# Mutations in a minibinder against a Clostridia polymerase beta nucleotidyltransferase domain-containing protein

The target is a polymerase beta nucleotidyltransferase domain-containing protein from Clostridia.

Target sequence: MVNKLRELGAQKIILFGSYARGRADVFTDLDIIVILETGLPFVERTGYVYRELAPRVPSDILVYTPEEWQRMQDRPFIRQALAEGKILYEKSTR

Starting binder sequence: MSEQFIEDLKRQLDTLVRIASEAKKLGGEDSYREFLYDHLELMVQSYDDATVDEFIEIFSEEENEFKEEMIEILEELKQ

Here is the predicted structure of the unmutated complex.
Amino acid sequence: MVNKLRELGAQKIILFGSYARGRADVFTDLDIIVILETGLPFVERTGYVYRELAPRVPSDILVYTPEEWQRMQDRPFIRQALAEGKILYEKSTR
Amino acid sequence: MSEQFIEDLKRQLDTLVRIASEAKKLGGEDSYREFLYDHLELMVQSYDDATVDEFIEIFSEEENEFKEEMIEILEELKQ
Repeated sequence: MVNKLRELGAQKIILFGSYARGRADVFTDLDIIVILETGLPFVERTGYVYRELAPRVPSDILVYTPEEWQRMQDRPFIRQALAEGKILYEKSTR
Repeated sequence: MSEQFIEDLKRQLDTLVRIASEAKKLGGEDSYREFLYDHLELMVQSYDDATVDEFIEIFSEEENEFKEEMIEILEELKQ
């Protein structure tokens, strides 16, 4: 999963939700946030990533551009996701 | 609107509903609404009102606990 998203150009990958909180079971969706530079609109970029990743477990995927990510970081949803979640990958900016 | 786009749109709707439902259960009545507003805005930000009407028609055919609220938000986001 992480290696494939990196190959697609992901700059950051965050695991959040029930899986990150340790409530995972065989029926728990995998909730991930992906930061990806792209010109595709929101619905289309998520569909693209979903098809390329071809997840083997039920997965909820949200894809933000870096610009959208900058605007969203103070929103309660993102603050909660970062507080409970795990950064699985982050590209160095240097 | 292509069949693939409609499928992608419905998948996105399901994702938003599941996440909003979790946020509501964790106690933040207004936090789930803010999540829905922010993400519905992302979904429609580059589209005209006619396209947003198509989204509303598609969302109206689905059953979920936030259906009426999401349609209200989509109407508000139109110009």

All structures and changes in binding described here come from prediction, not from measurement.

## I19V

Ile19, in the binder's first helix, rests against target Phe16, Leu62 and Phe77. With valine there, predicted binding is essentially unchanged, and the starting design is retained. Val19 loses Leu62 but still reaches both aromatic rings, while binder Thr15 picks up Leu62, which may compensate.

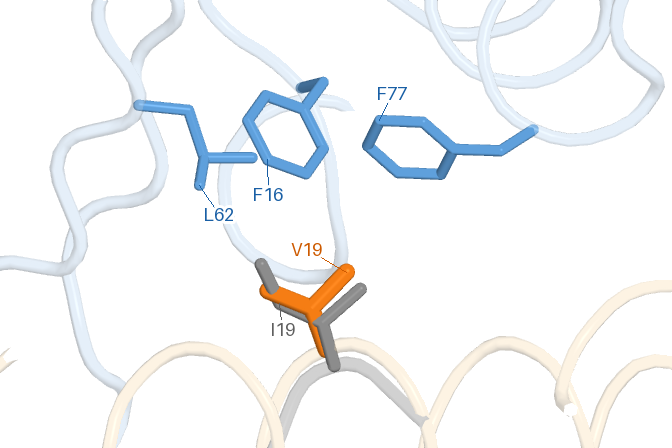
I19V beside Phe16, Leu62 and Phe77, with the old side chain gray, the new one orange and target residues blue. Only one of the repeated predictions is pictured each time, with dashes for its possible hydrogen bonds; the discussion ignores those that don't recur across predictions.

## Q4L

Gln4, early in the first helix, lies against target Arg51. The leucine variant is predicted to bind comparably and is not kept. Leu4 makes the same contact, suggesting that it does not depend on the glutamine amide.

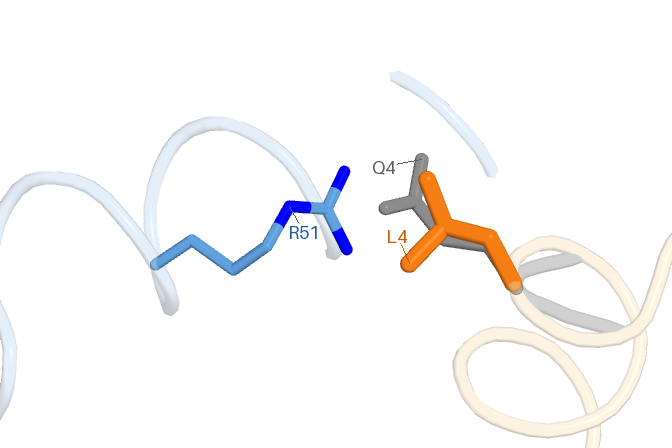
Q4L and target Arg51.

## L42N

This mutation puts asparagine in place of second-helix Leu42, which contacts target Phe42, Tyr64 and Glu68. It is computed to be unfavorable and is dropped. Asn42 retains only Phe42; binder Met43 also loses that ring, and binder Glu22 loses its hydrogen bond to target Ser18. A polar amide is probably a poor substitute for leucine against this largely aromatic surface.

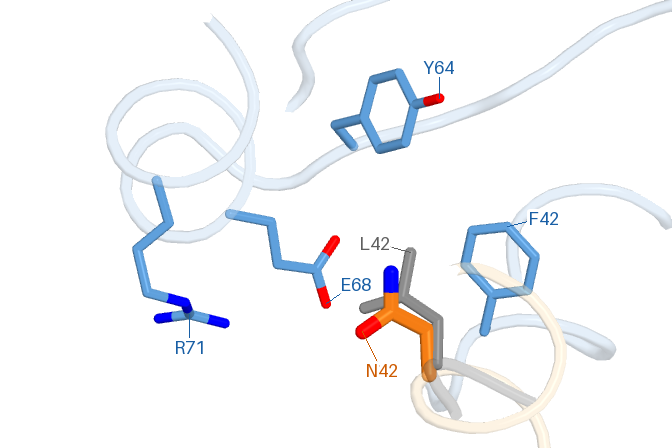
L42N with target Phe42, Tyr64, Glu68 and Arg71.

## L26M

Leu26 of the first helix only grazes target Arg21. Methionine makes no appreciable difference to predicted binding, so leucine stays. Met26 has no persistent contact with the target, consistent with a peripheral position.

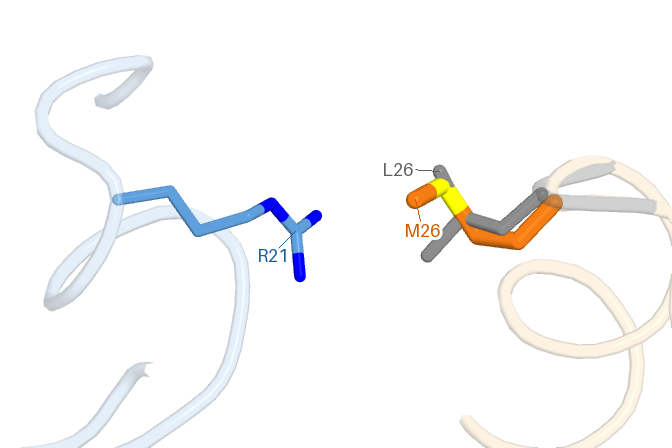
L26M near target Arg21.

## T15I

Thr15, midway along the first helix, touches target Asp60 and hydrogen-bonds to it. The change to isoleucine is computed to be neutral and is not adopted. Ile15 cannot form that bond but stays against Asp60 and reaches target Tyr50, so added nonpolar contact may offset the loss.

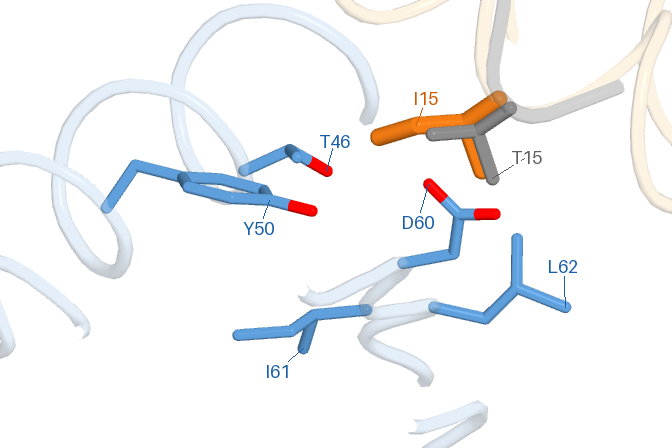
T15I among target Thr46, Tyr50, Asp60, Ile61 and Leu62.

## R11P

In the first helix, Arg11 leans on target Tyr50, close to the like charge of target Arg51. Proline leaves predicted binding much as it was and is not retained. Pro11 makes no lasting target contact, and binder Gln12 moves its hydrogen bond from target Thr46 to the Val43 backbone. Relief of charge repulsion may balance the lost contact and proline's usual cost in a helix.

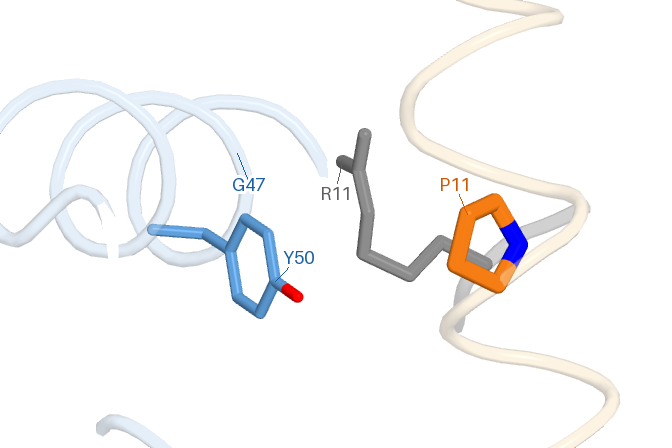
R11P with target Gly47 and Tyr50.

## M43W

Met43, in the second helix, sits against target Phe42 and Val43. The tryptophan variant is predicted to bind worse and is set aside. Trp43 contacts only Phe42, while binder Tyr47 gains contacts with target Pro41 and Val43, including a backbone hydrogen bond. These gains evidently do not compensate, perhaps because the rigid indole is too bulky for the site.

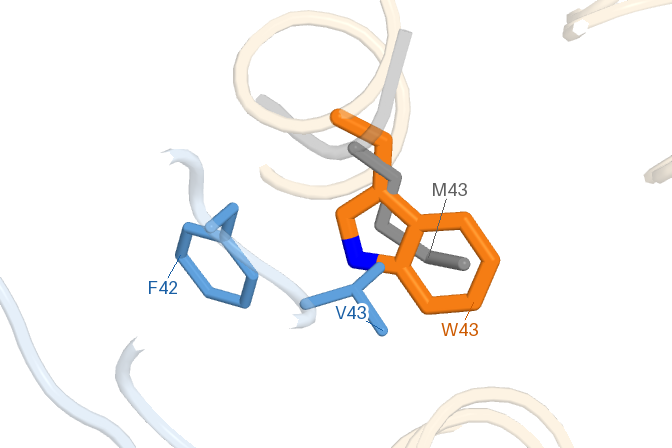
M43W beside target Phe42 and Val43.

## H39T

Second-helix His39 hydrogen-bonds to target Tyr64 and lies against both Tyr64 and Phe77. Threonine yields no clear change in predicted binding, and histidine remains. Thr39 touches target Phe42 instead, while binder Phe35 gains target Leu62 and binder Asp38 gains target Met72. This repacking may make up for the missing histidine contacts.

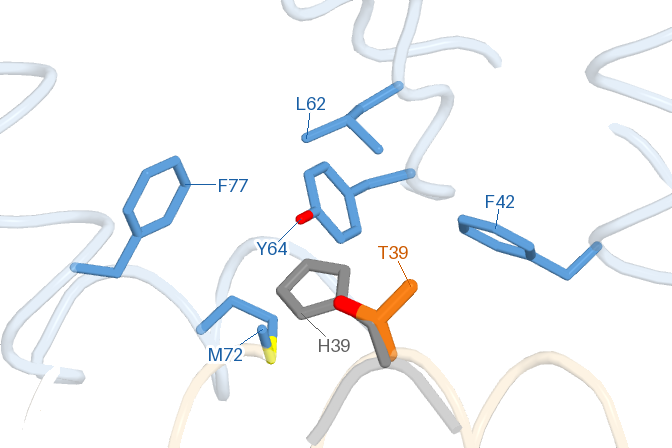
H39T among target Phe42, Leu62, Tyr64, Met72 and Phe77.

## L9A

Leu9 extends from the first helix to target Val43. Shortening it to alanine is computed to be unfavorable, so leucine is kept. Ala9 scarcely reaches Val43, and the lost hydrophobic burial probably outweighs new contacts formed elsewhere by binder Asp38, His39 and Tyr47.

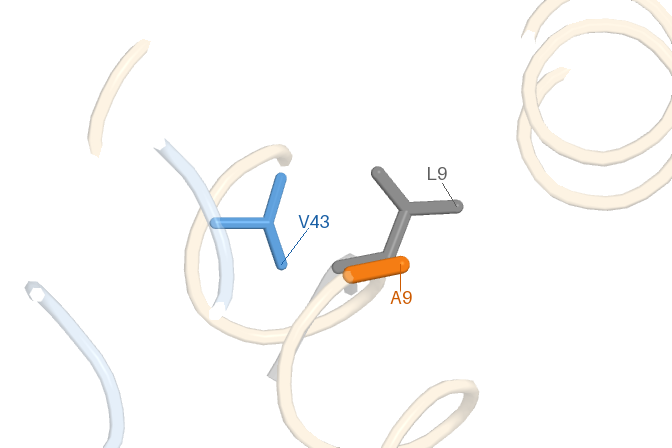
L9A and target Val43.

## M43A

Here alanine replaces Met43, the second-helix residue against target Phe42 and Val43. The variant is predicted to bind about as well as the best design so far and is not carried forward. Ala43 only brushes these residues. Taken with M43W, this suggests that the position tolerates a gap more readily than extra bulk.

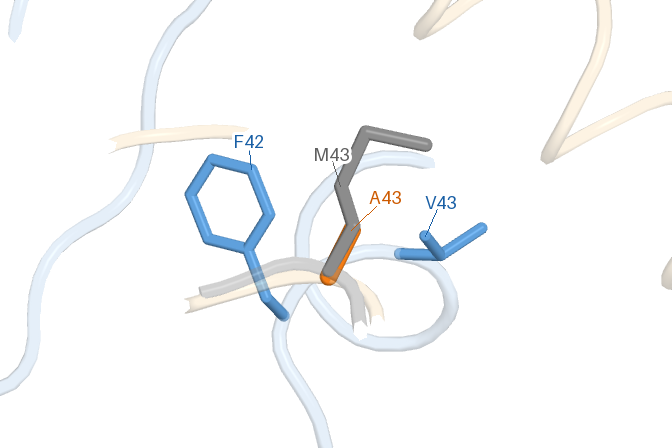
M43A beside target Phe42 and Val43.

## F35L

Phe35 of the second helix meets target Phe77. Predicted binding holds steady with leucine, and the mutation is not taken up. Leu35 preserves the contact amid small shifts elsewhere, so a nonpolar side chain seems sufficient without an aromatic ring.

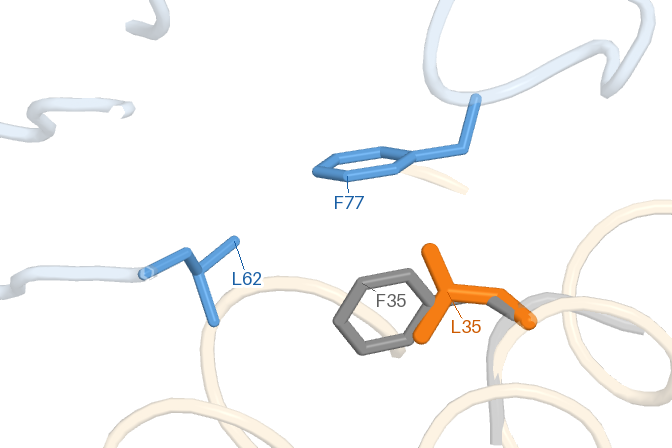
F35L with target Leu62 and Phe77.

## E22K

Glu22, late in the first helix, forms a hydrogen bond with target Ser18 and a salt bridge with target Arg21. Reversing its charge with lysine is computed to be neutral, and glutamate stays. Lys22 pairs with target Asp31 instead, and binder Gln45 gains a hydrogen bond to target Glu68. This part of the target apparently offers a partner for either charge.

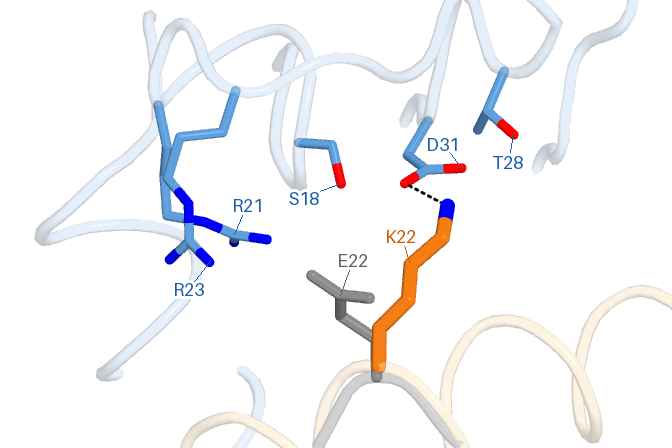
E22K among target Ser18, Arg21, Arg23, Thr28 and Asp31.

## E22H

The same Glu22, with its links to target Ser18 and Arg21, now becomes histidine. No real gain or loss in binding is predicted, and the variant is not kept. His22 hydrogen-bonds to Arg21, supporting the inference that various polar side chains can find a partner here.

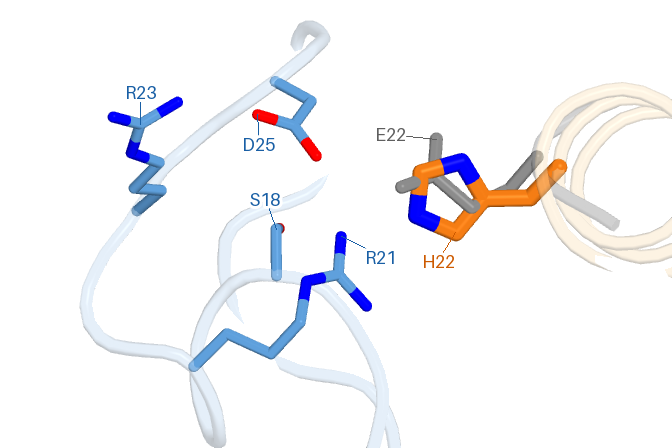
E22H among target Ser18, Arg21, Arg23 and Asp25.

## F5P

Near the start of the first helix, Phe5 covers target Val43 and Glu44. With proline in its place, the design is predicted to bind worse, and the mutation is discarded. Pro5 has no stable target contact, and binder Tyr47 loses its hydrogen bond to Glu44. Removal of the ring is a likely cause, although proline may also disturb the helix.

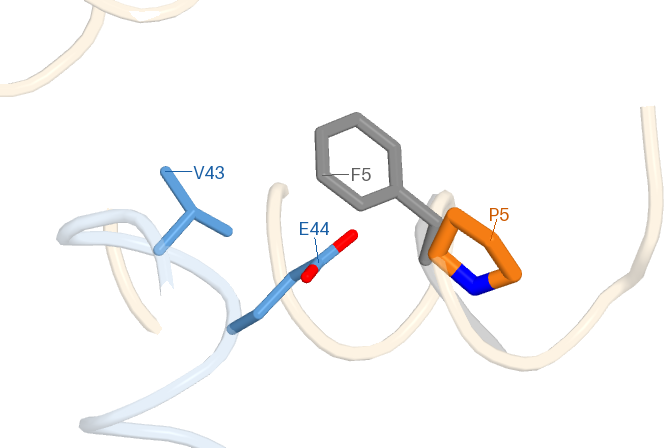
F5P with target Val43 and Glu44.

## Y47R

Tyr47, in the loop after the second helix, hydrogen-bonds to target Glu44. The arginine variant is predicted to bind better and becomes the best design so far. Arg47 forms a salt bridge with Glu44. The gain probably comes from presenting a positive charge to this carboxylate in place of a neutral hydroxyl.

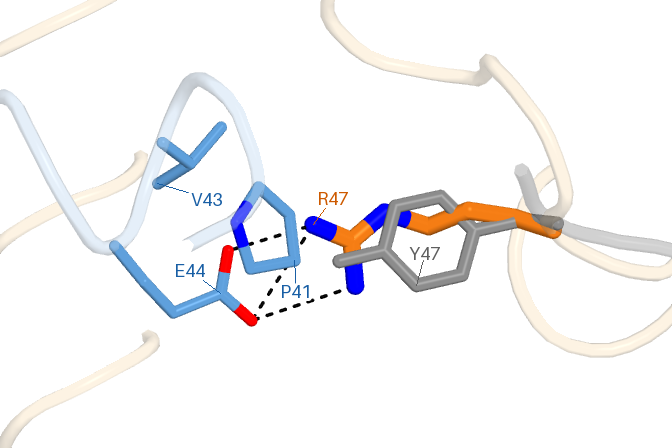
Y47R near target Pro41, Val43 and Glu44.

## Q12A

In the design carrying Y47R, first-helix Gln12 contacts target Phe42 and hydrogen-bonds to target Thr46. Alanine is computed to have little effect and is not adopted. Ala12 rests against Thr46, and binder Thr15 loses its hydrogen bond to target Asp60. New contacts may compensate, including binder Asp8 against target Val43 and a hydrogen bond from binder Arg11 to target Tyr50.

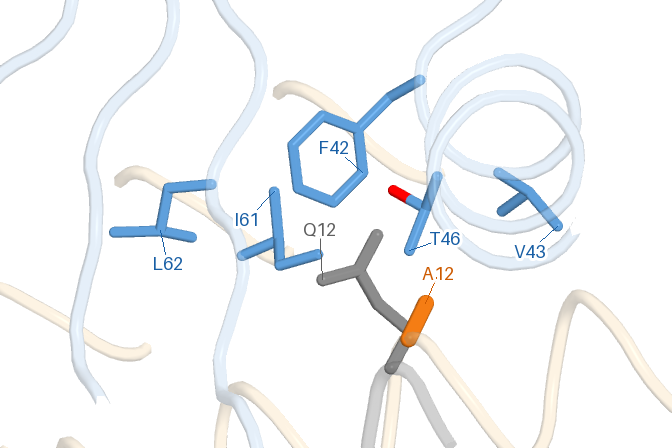
Q12A among target Phe42, Val43, Thr46, Ile61 and Leu62.

## D38P

Asp38, in the second helix, makes a salt bridge with target Arg75. The proline variant is predicted to bind on a par with the best design so far, which is retained. Pro38 lies against target Met72 and Arg75, so nonpolar contact may stand in for the charge pair.

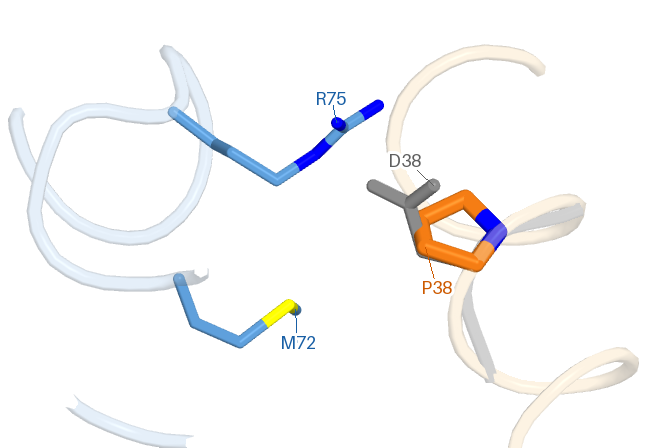
D38P with target Met72 and Arg75.

## A23I

Ala23, in the first helix, has no consistent contact with the target. Its mutation to isoleucine is computed to be favorable and is kept alongside Y47R. Ile23 just reaches target Phe77, and binder Asp38 takes over from Glu34 in lying against target Arg75. Extra nonpolar bulk near Phe77 may help, but such slight changes do not fully explain the result.

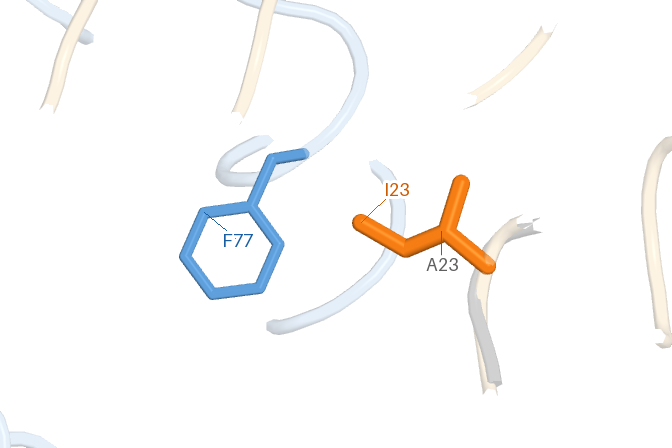
A23I and target Phe77.

## Final design

The best design overall carries Y47R and A23I. It is predicted to bind better than the starting design, and its interface is modelled with confidence.

Final binder sequence: MSEQFIEDLKRQLDTLVRIASEIKKLGGEDSYREFLYDHLELMVQSRDDATVDEFIEIFSEEENEFKEEMIEILEELKQ

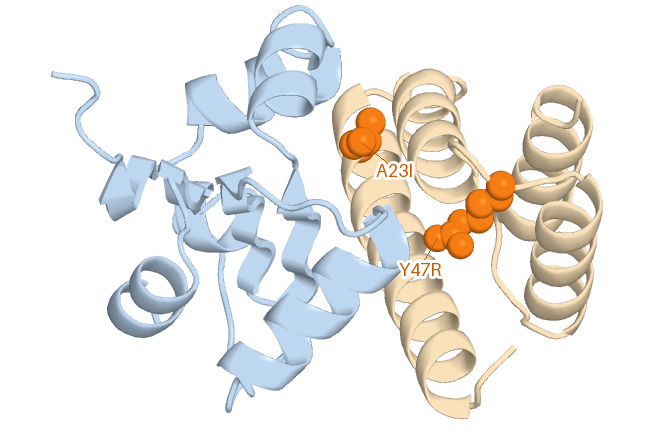
The final complex, with the target pale blue, the binder pale orange and the side chains that differ from the start as orange spheres.

## What the predictions favor against this target

The predictions favor substantial nonpolar side chains around target Phe42, Val43 and Tyr64. Binder Phe5 and Leu9 cover Val43, and binder Leu42 spans Phe42 and Tyr64. At binder position 43, methionine or alanine is acceptable.

Around target Phe77, the nonpolar contacts are more adaptable: binder position 19 accepts isoleucine or valine, and position 35 phenylalanine or leucine. Isoleucine is preferred to alanine at position 23, for reasons that remain uncertain.

Among the polar contacts, the clearest preference is for arginine at binder position 47, opposite target Glu44. The salt bridges from binder Asp8 to target Arg51, and from binder Arg18 to target Asp29 and Asp60, are present in the final model but untested by mutation. Binder positions 4, 11, 12, 15, 22, 26, 38 and 39 each tolerate the substitutions tried, one at a time, without predicted gain.

The changes to avoid, on these predictions, are proline at binder position 5, truncation to alanine at 9, a polar asparagine at 42 and a bulky tryptophan at 43.